Target, a DUF5615 family PIN-like protein from Truepera sp. (possibly just one domain of it): MKFLTDEHIPPALLRGLLRERPKLDIAEVRKAGLVGKPDPLILERAAAEGRILITRDVSTMPDYAYARVKAGLPMPGVFIWRRKASIGEVLASLLLITAVSQEEEWDQQVIYVPLD

Starting antibody Fv: VH: DVQLQESGPSLVKPSQTLSLTCSVTGDSIIYDDWSWIRKFPGNRLEYMGYVSHKGKAEYNPSLKSRISITRDTSKNQYYLDLNSVTTEDTATYYCANNKHFYWGQGTLVTVSA VL: DIVLTQSPATLSVTPGNSVSLSCRASQSINNNLHWYQQKSHESPRLLIKYADDLESGIPSRFSGSGSGTDFTLSINSVETEDFGMYFCQQDSEDLWTFGGGTKLEIK

Predicted structure:
């Protein structure tokens, strides 16, 4: 399962994920020269690299992700950090997802983490 | 990278409408939500409201009866209109990007007879 | 409405010393708390996002901590360029609110 994290995802989340799942392939907007880029460019990069996007952008990212789906464009998945969730809750939810699901299950999906 | 620039009158008379423009360069305004904030004398900041990426606005309830925030995507600009101003509306006005926390340089508007 | 209370209102410090600035929220905002520096006649500059995430390009002497209602901005070994106003801001809801600010000044 391959991820892209947006510029607002804390490094502590990535460290927690990699501690439990060392082989996860996680790219970061901060390291890819994408800081400050608009949502469509972030989604395009995630699609080009086959990555599920993890984001804190609850306001605009869902709409642009759905717009890609409606246009028939690739969208490997978007996981949105719920505004009220702690890092521990998000980490636990993501670890569960990586343990019990296949990457393809999230294709064209926008979900909120932690899962209900 | 994205830059924001406020423009408009520096002096407005009481009871008039204060109208400001934020010009955005480096990216299109359709991708984000865009705010107006003001700083009063004495360094108090007040969030005035925003216009969303869908073109809808939400306002601070204290201003809702006299504020309008709109955009023109063809000019890559968004606007503040504040009706029926008084001397208490004298402040430095900032435009800001909600996603990346970029701010304009600010423009001082004085409301005086 | 979420009220942010900053203290102290003014903090005098000799360069080289360390300081801590407080921001307290009237209700839990989890980690949706951001810190800005503003010098005279400048726009606010983002220092810390989401309570403890240092913004790129900000010196490592700045750090943030806290969650829920109590938040702290720390400056280790204050430099002369650090004097000015510091504001906290929350975005746990669509409409932002700001703290009243702390003025950091030379002792």
């Amino acid at each position: 399962m391959k991820f892209l994290t947006d510029e607002h995802i804390p490094p502590a989340l990535l460290r927690g994920l990699l501690r439990e799942r060392p082989k996860l392939d996680i790219a970061e907007v901060r390291k890819a020269g994408l800081v400050g880029k608009p949502d469509p460019l972030i989604l395009e990069r995630a699609a080009a690299e086959g990555r599920i996007l993890i984001t804190r952008d609850v306001s605009t990212m869902p709409d642009y992700a759905y717009a890609r789906v409606k246009a028939g464009l690739p969208m490997p998945g978007v996981f949105i950090w719920r505004r009220k969730a702690s890092i521990g809750e998000v980490l636990a939810s993501l670890l569960l997802i990586t343990a019990v699901s296949q990457e393809e299950e999230w294709d064209q999906q926008v979900i909120y983490v932690p899962l209900d | 990278d994205v830059q924001l620039q406020e423009s408009g009158p520096s002096l407005v008379k009481p009871s008039q409408t204060l109208s400001l423009t934020c010009s955005v360069t480096g990216d299109s305004i359709i991708y984000d939500d865009w705010s107006w904030i003001r700083k009063f004398p004495g360094n108090r900041l007040e969030y005035m409201g925003y216009v969303s990426h869908k073109g809808k606005a939400e306002y601070n309830p204290s201003l809702k009866s006299r504020i309008s925030i709109t955009r023109d995507t063809s000019k890559n600009q968004y606007y503040l209109d504040l009706n029926s101003v008084t001397t208490e509306d004298t402040a430095t006005y900032y435009c800001a990007n909600n996603k990346h926390f970029y701010w304009g340089q600010g423009t001082l508007v004085t409301v005086s007879a | 409405d979420i009220v942010l209370t900053q203290s102290p209102a003014t903090l005098s410090v000799t360069p080289g010393n360390s300081v801590s600035l407080s921001c307290r929220a009237s209700q839990s905002i989890n980690n949706n708390l951001h810190w800005y520096q503003q010098k005279s006649h400048e726009s606010p500059r983002l220092l810390i996002k989401y309570a403890d995430d240092l913004e790129s390009g900000i010196p490592s002497r700045f750090s943030g901590s806290g969650s829920g209602t109590d938040f702290t901005l720390s400056i280790n070994s204050v430099e002369t360029e650090d004097f000015g106003m510091y504001f906290c801001q929350q975005d746990s809801e669509d409409l932002w609110t700001f703290g009243g600010g702390t003025k950091l000044e030379i002792k």

The site was mostly loops, around E7 and H8, G36 to P38, R56 to T60, and R83 and K84, with helices supplying R30, D39, P40, D63 and Y64. The heavy chain (HC) covered the acidic side, including D39, D57 and D63. The light chain (LC) faced the basic R30, R56, R83 and K84, and both chains met at H8. Antibody residues carry HC or LC and are numbered sequentially along each chain, while unprefixed residues belong to the target.

The structures were all modeled, and every verdict on binding is a prediction drawn from the modeled interface rather than a measurement.

## Mutant 1: HC Y31M

HC Y31 in CDR-H1 lay against P38, P40 and Y64. With methionine there, predicted binding was weaker than for the starting design.

The new side chain reached the same residues, so the contacts alone did not explain the loss. A flat, rigid ring probably fits against prolines and another tyrosine better than a flexible chain does. The tyrosine stayed.

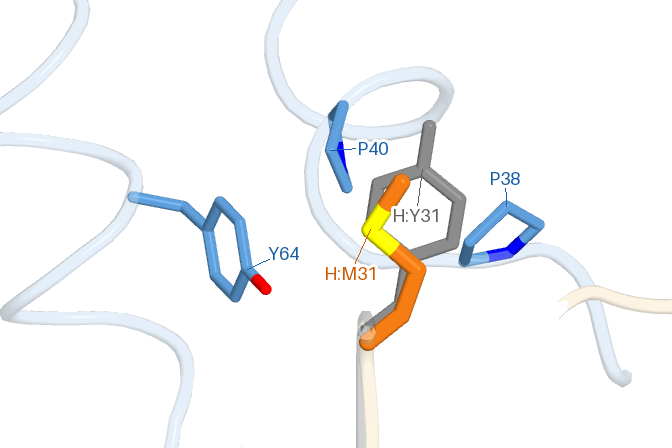
HC Y31M beside P38, P40 and Y64, with the old side chain in gray, the new one in orange and target residues in blue. Only one of the repeated predictions is pictured each time, with dashes for its possible hydrogen bonds; the text counts only contacts that most of the models share.

## Mutant 2: HC I30K

Next door, HC I30 hydrogen bonded to Y64 through its backbone. Changing it to lysine was predicted to be neutral.

The bond survived, and the lysine picked up no partner. A main-chain contact can be indifferent to the side chain, which seemed to be the case here. The mutation was not kept.

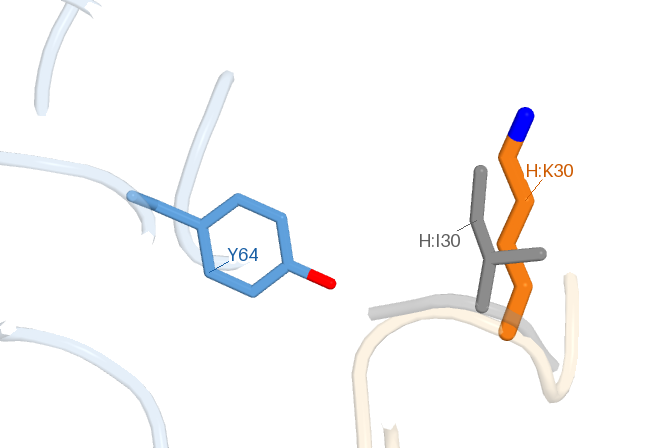
HC I30K shown with the target's Y64.

## Mutant 3: LC S92K

LC S92 in CDR-L3 also used its backbone, in a hydrogen bond to R83. Lysine at this position was predicted to destabilize the complex severely.

The model found no reliable binding orientation, leaving no new contacts to read. Repulsion was a plausible cause, since the mutation put a positive charge near R83 and K84. The starting design remained the best so far.

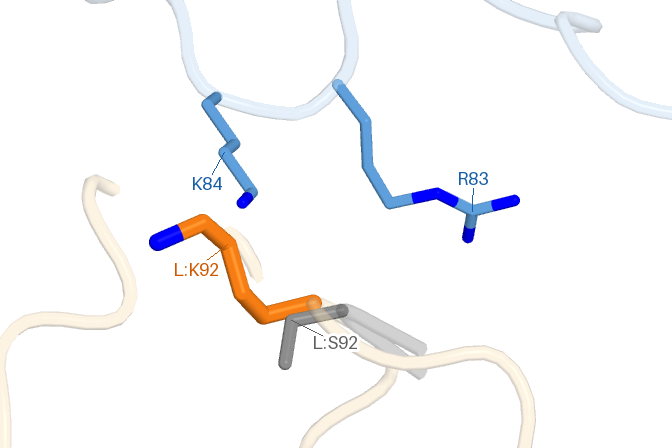
LC S92K next to R83 and K84.

## Mutant 4: LC K49S

The framework residue LC K49 hydrogen bonded to H8 and the backbone of E7 and rested against H8, though it also sat near the like-charged R30. Shortening it to serine was computed to be unfavorable.

Serine only grazed H8. Elsewhere, HC F101 lost its contact with H8 and HC D27 with P38, while HC K54 gained some packing on D63. The lysine's reach and hydrogen bonds apparently outweighed any repulsion from R30, and it was retained.

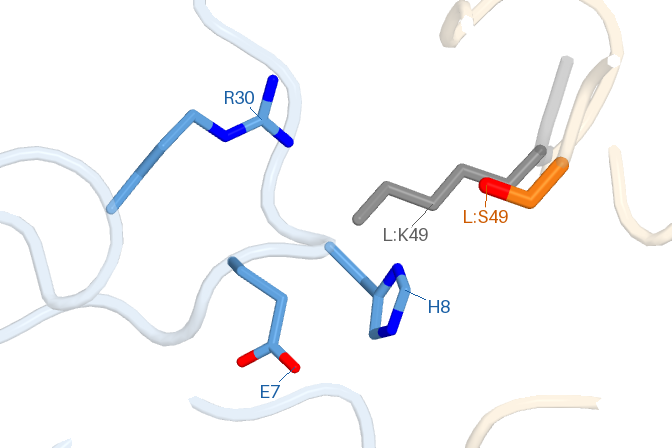
LC K49S with E7, H8 and R30.

## Mutant 5: HC K99N

HC K99 in CDR-H3 formed salt bridges with D39 and D57, and its backbone hydrogen bonded to H8. Predicted binding was much weaker with asparagine.

The mutant could not be placed on the target with confidence. Asparagine is too short and lacks the charge to bridge those aspartates, so the mutation likely removed a central anchor. It was dropped.

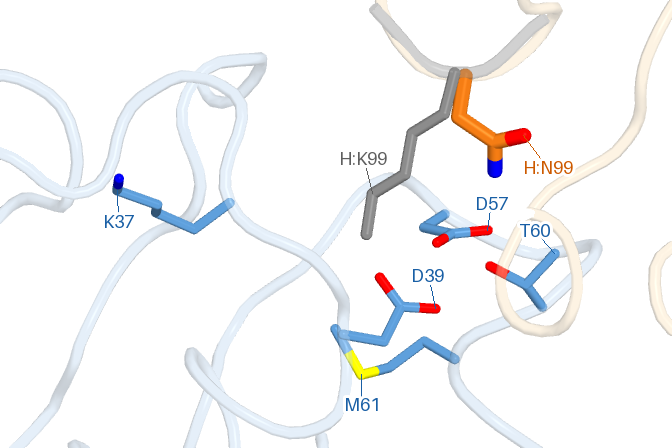
HC K99N laid onto the earlier design's pose, among K37, D39, D57, T60 and M61.

## Mutant 6: HC D32S

HC D32 in CDR-H1 sat close to D39, one negative charge beside another. Serine was expected to neither help nor hurt.

It brushed T60, and HC K99 now packed against T60 too. Removing the like-charge pair brought no clear gain, which suggested that the repulsion was mild, perhaps softened by HC K99 nearby. The aspartate stayed.

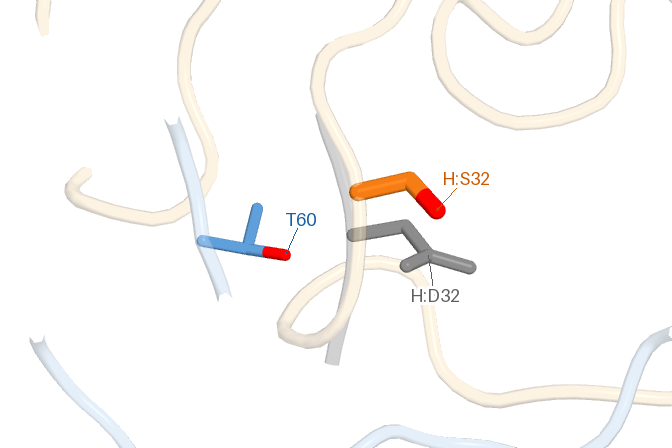
HC D32S near T60.

## Mutant 7: HC Y31R, HC H53V and LC D91P

HC Y31 covered P38, P40 and Y64, and HC H53 in CDR-H2 leaned on T60 and D63, hydrogen bonding to the latter. LC D91 in CDR-L3 only skimmed R83. Together, the mutations were predicted to be strongly deleterious.

No dependable pose emerged. Losing the tyrosine ring echoed mutant 1, but valine also could not supply the histidine's hydrogen bond, and proline may have bent CDR-L3. These effects could not be separated, and none of the mutations was kept.

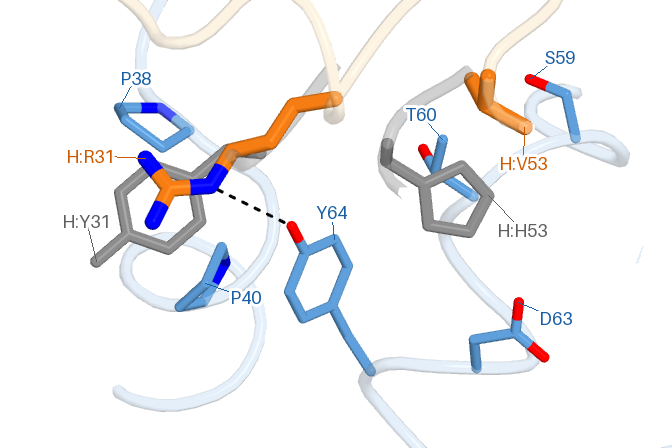
HC Y31R and HC H53V with P38, P40, S59, T60, D63 and Y64.

## Mutant 8: LC N30E

LC N30 in CDR-L1 lay against K84 and hydrogen bonded to its backbone. Glutamate was predicted to stabilize the complex, making this the best design so far.

The hydrogen bond disappeared, but the longer side chain packed against both K84 and S86. No salt bridge was seen, so the gain probably came from wider contact and a general attraction to this basic loop. LC E30 was carried forward.

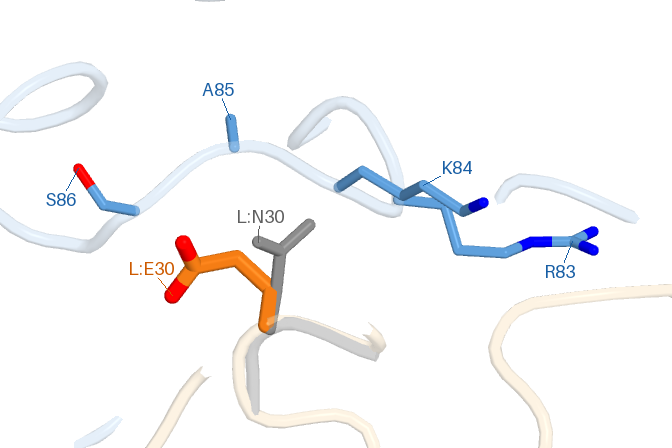
LC N30E along R83, K84, A85 and S86.

## Mutant 9: LC Y50D

LC Y50 in CDR-L2 packed against H8 and R56. Compared with mutant 8, the aspartate version was computed to be highly unfavorable.

Its position on the target was too uncertain to interpret. An acid near an arginine can look attractive, but this spot seemed to need the broad face of a ring, which can lie against both histidine and arginine. The tyrosine was retained.

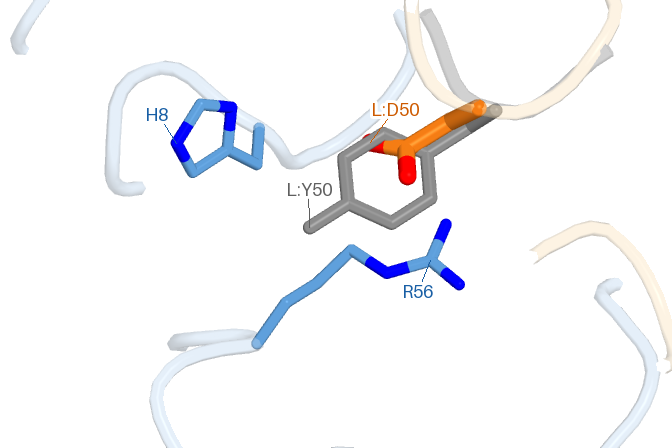
LC Y50D laid onto the earlier design's pose, beside H8 and R56.

## Mutant 10: HC D33E, LC D53K and LC D94A

HC D33 in CDR-H1 hydrogen bonded to S59. LC D53 in CDR-L2 and LC D94 in CDR-L3 formed salt bridges with R30 and R83, respectively. This combination was expected to hurt badly.

It produced no trustworthy pose. The LC mutations stripped acids from the basic side and put a lysine near R30, a likely electrostatic penalty, though no single mutation could be blamed. The set was discarded.

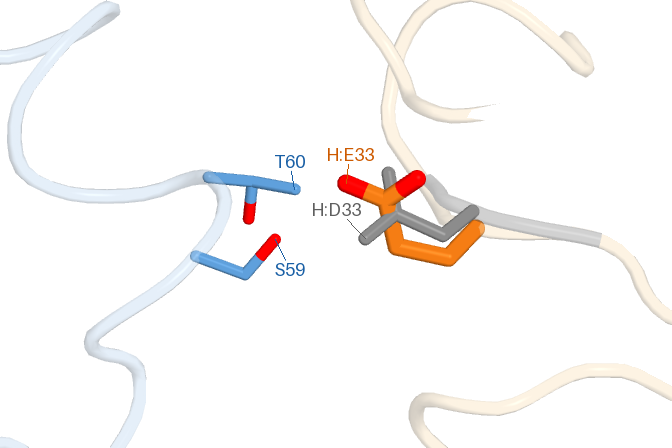
HC D33E laid onto the earlier design's pose, with S59 and T60.

## Mutant 11: HC Y102K, LC S28G and LC Y50R

HC Y102 in CDR-H3 and LC S28 in CDR-L1 made only glancing contact with G36 and K84, respectively, while LC Y50 sat against H8 and R56. Predicted binding was far weaker than for the best design so far.

Neither HC K102 nor LC G28 held a steady contact. LC R50 still touched R56, now charge against like charge, and no longer packed on H8. HC D27, HC H100 and HC F101 also lost their packing on P38, G36 and H8. Given mutant 9, the missing LC tyrosine was the leading suspect, although it was not isolated here. Nothing was carried forward.

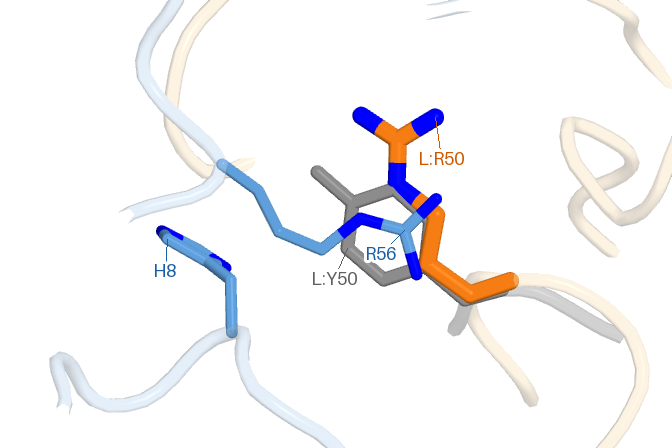
LC Y50R with H8 and R56.

## Mutant 12: LC E30Y, LC Y50Q and LC S92E

LC E30 rested on K84 and S86, LC Y50 on H8 and R56, and the LC S92 backbone bonded to R83. Replacing them together was predicted to destabilize the complex greatly.

The model could not settle on a pose. Giving up both the ring of LC Y50 and the charge of LC E30 may have been enough, so this said little about LC E92 itself. Mutant 8 remained the best design so far.

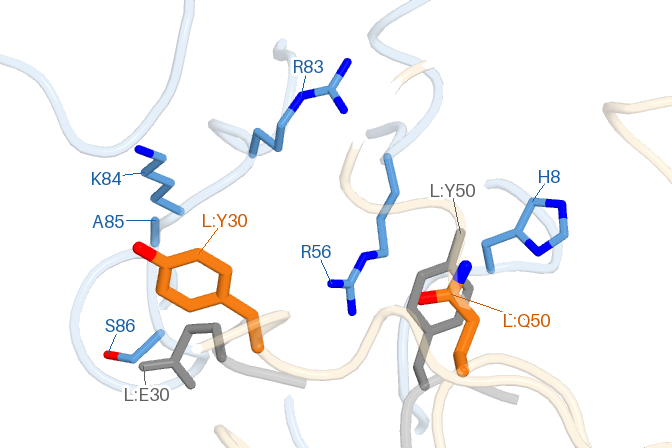
LC E30Y and LC Y50Q with H8, R56 and the stretch from R83 to S86.

## Mutant 13: LC S28G, LC E30R and LC Y50T

LC S28 lightly touched K84, LC E30 lay along K84 and S86, and LC Y50 covered H8 and R56. The trio was computed to be very unfavorable and was set aside.

Again, no convincing pose was found. Arginine reversed the charge facing the basic loop, threonine offered much less surface than tyrosine, and glycine may have loosened CDR-L1. Any of these could have contributed.

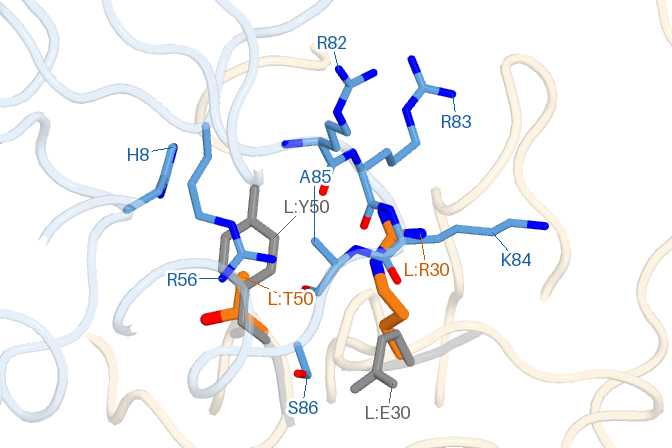
LC E30R and LC Y50T laid onto the earlier design's pose, with H8, R56 and R82 to S86.

## Mutant 14: LC E30K, LC N31L and LC D91W

LC E30 contacted K84 and S86, its neighbor LC N31 hydrogen bonded to R56, and LC D91 was just within reach of R83. These mutations were predicted to be heavily deleterious as a group.

LC K30 hydrogen bonded to the backbone of K84 and LC W91 packed against R83, but LC L31 had no lasting contact. The new interactions presumably could not offset the lost bond to R56 and a more positive surface facing basic residues. None of the mutations was adopted.

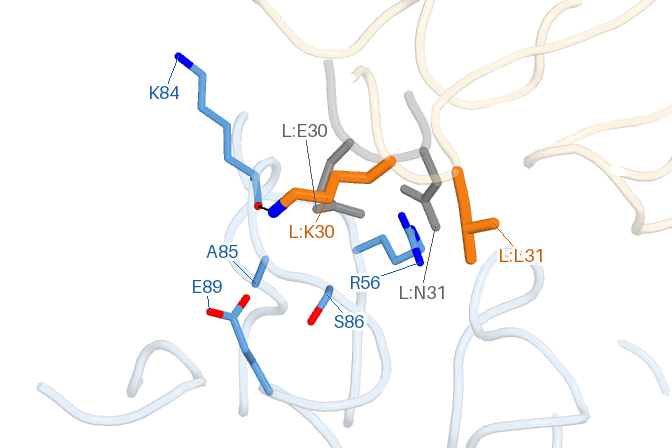
LC E30K and LC N31L near R56, K84, A85, S86 and E89.

## Mutant 15: HC D33S, HC H53G and HC Y102K

HC D33 hydrogen bonded to S59, HC H53 packed on T60 and bonded to D63, and HC Y102 skirted G36. Predicted binding became much weaker.

The mutant had no well-defined placement. Glycine removed the side chain that had engaged T60 and D63, a plausible cause, but HC H53 was never changed alone. The best design so far was still mutant 8.

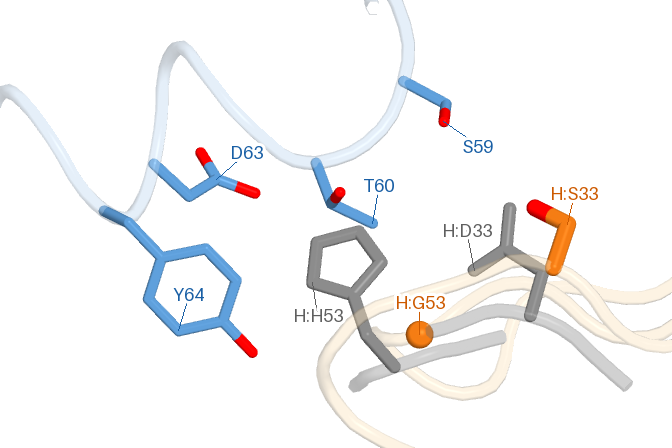
HC H53G and HC D33S with S59, T60, D63 and Y64.

## Mutant 16: HC D33H, LC D53Y and LC S92L

HC D33 bonded to S59, LC D53 paired with R30, and LC S92 held R83 through its backbone. This set was predicted to be beneficial, and it replaced mutant 8 as the best design so far.

LC Y53 gave up the salt bridge but spread over H8, P10 and P11 and hydrogen bonded to the backbone of E7. LC L92 kept the backbone bond and added packing against R83 and K84, whose long aliphatic stems can suit leucine. HC H33 only brushed S59 and T60. Elsewhere, HC H53 reached Y64, HC Y102 settled against G36, and LC K49 was no longer close to R30.

The extra packing likely outweighed the lost polar contacts, though the credit could not be divided. All three mutations were carried forward.

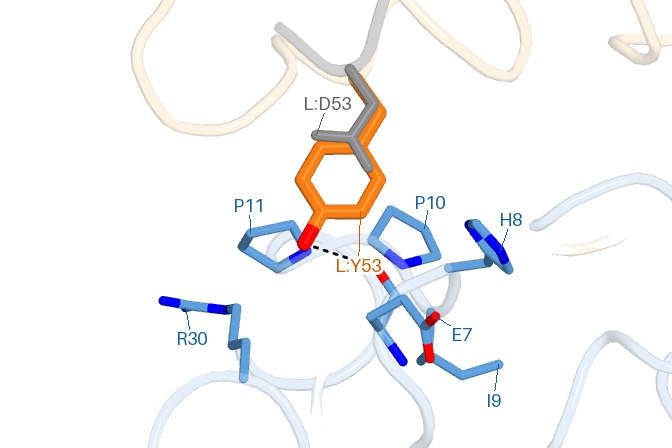
LC D53Y with E7, H8, I9, P10, P11 and R30.

## Mutant 17: HC E58D

HC E58 in CDR-H2 had no consistent contact with the target. With aspartate, predicted binding was essentially unchanged from mutant 16.

The shorter acid made no steady contact either, and a conservative change off the interface probably had little to act on. It was not kept.

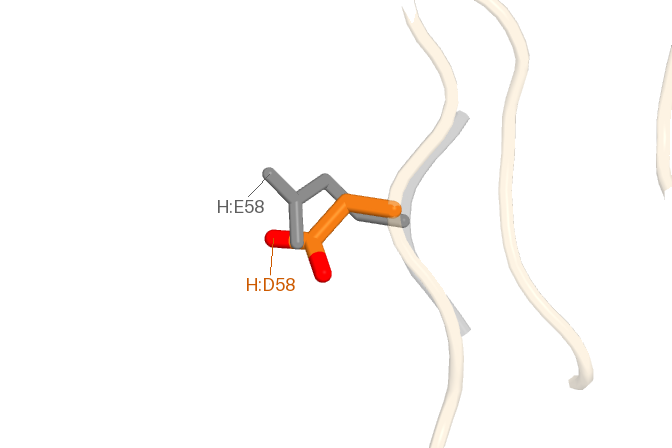
HC E58D, with no target residue close enough to be drawn.

## Mutant 18: HC N98D

HC N98 in CDR-H3, just before HC K99, had no stable partner on the target. Aspartate was computed to be favorable relative to mutant 16 and was kept.

It made no steady contact of its own, and the only change noted was that HC D32 again sat near the like-charged D39. The contacts therefore did not explain the gain. An effect on the shape of CDR-H3 was possible, but only a guess.

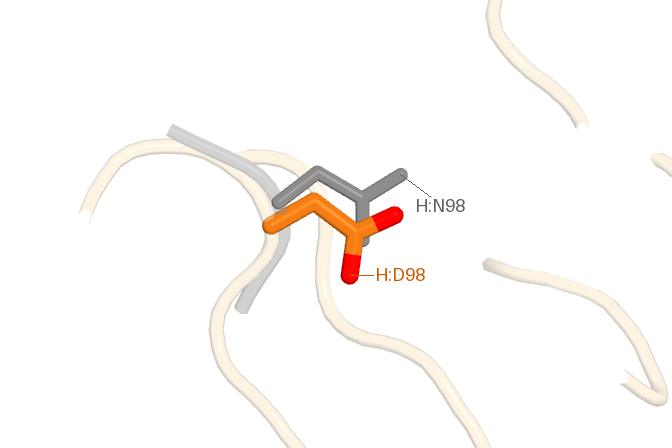
HC N98D, with no target residue near enough to appear.

## The final design and what the target wants

Mutant 18 was the best overall: VH: DVQLQESGPSLVKPSQTLSLTCSVTGDSIIYDHWSWIRKFPGNRLEYMGYVSHKGKAEYNPSLKSRISITRDTSKNQYYLDLNSVTTEDTATYYCANDKHFYWGQGTLVTVSA VL: DIVLTQSPATLSVTPGNSVSLSCRASQSIENNLHWYQQKSHESPRLLIKYADYLESGIPSRFSGSGSGTDFTLSINSVETEDFGMYFCQQDLEDLWTFGGGTKLEIK

It carried HC D33H, HC N98D, LC N30E, LC D53Y and LC S92L. Its predicted binding was far stronger than at the start, and its interface was modeled with confidence. That model also showed HC D1 pairing with K37, HC K99 hydrogen bonding to T60, and LC D94 hydrogen bonding to S59.

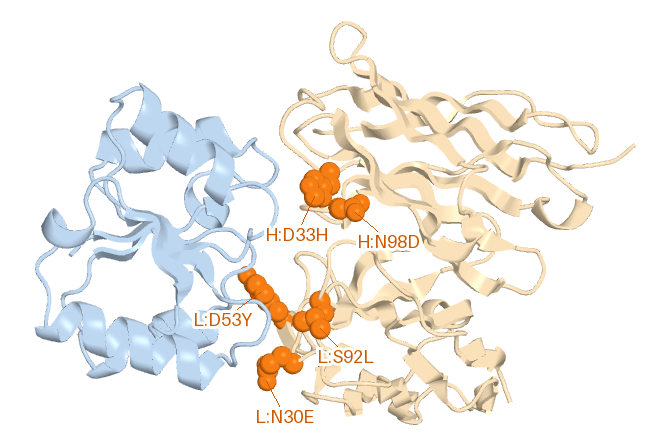
The whole final complex, with the target in pale blue, the antibody in pale orange and side chains that differ from the start as orange spheres.

The single mutants gave the firmest guidance. The predictions favored a long positive side chain at HC 99 between D39 and D57, and aromatic rings at HC 31 over P38, P40 and Y64 and at LC 50 against H8 and R56. They also favored lysine at LC 49 reaching E7 and H8, glutamate at LC 30 beside K84 and, for unclear reasons, aspartate at HC 98.

With less certainty, because these positions changed in groups, they favored tyrosine at LC 53 over H8, P10 and P11, and leucine at LC 92 against R83 and K84. The same caution applied to keeping HC H53 at D63, LC N31 at R56 and LC D94 at R83. HC 30, HC 32 and HC 58 each tolerated the one substitution tried.

The changes to avoid, as modeled, were adding positive charge opposite R56, R83 or K84, replacing the rings at HC 31 or LC 50, and shortening the lysines at HC 99 or LC 49.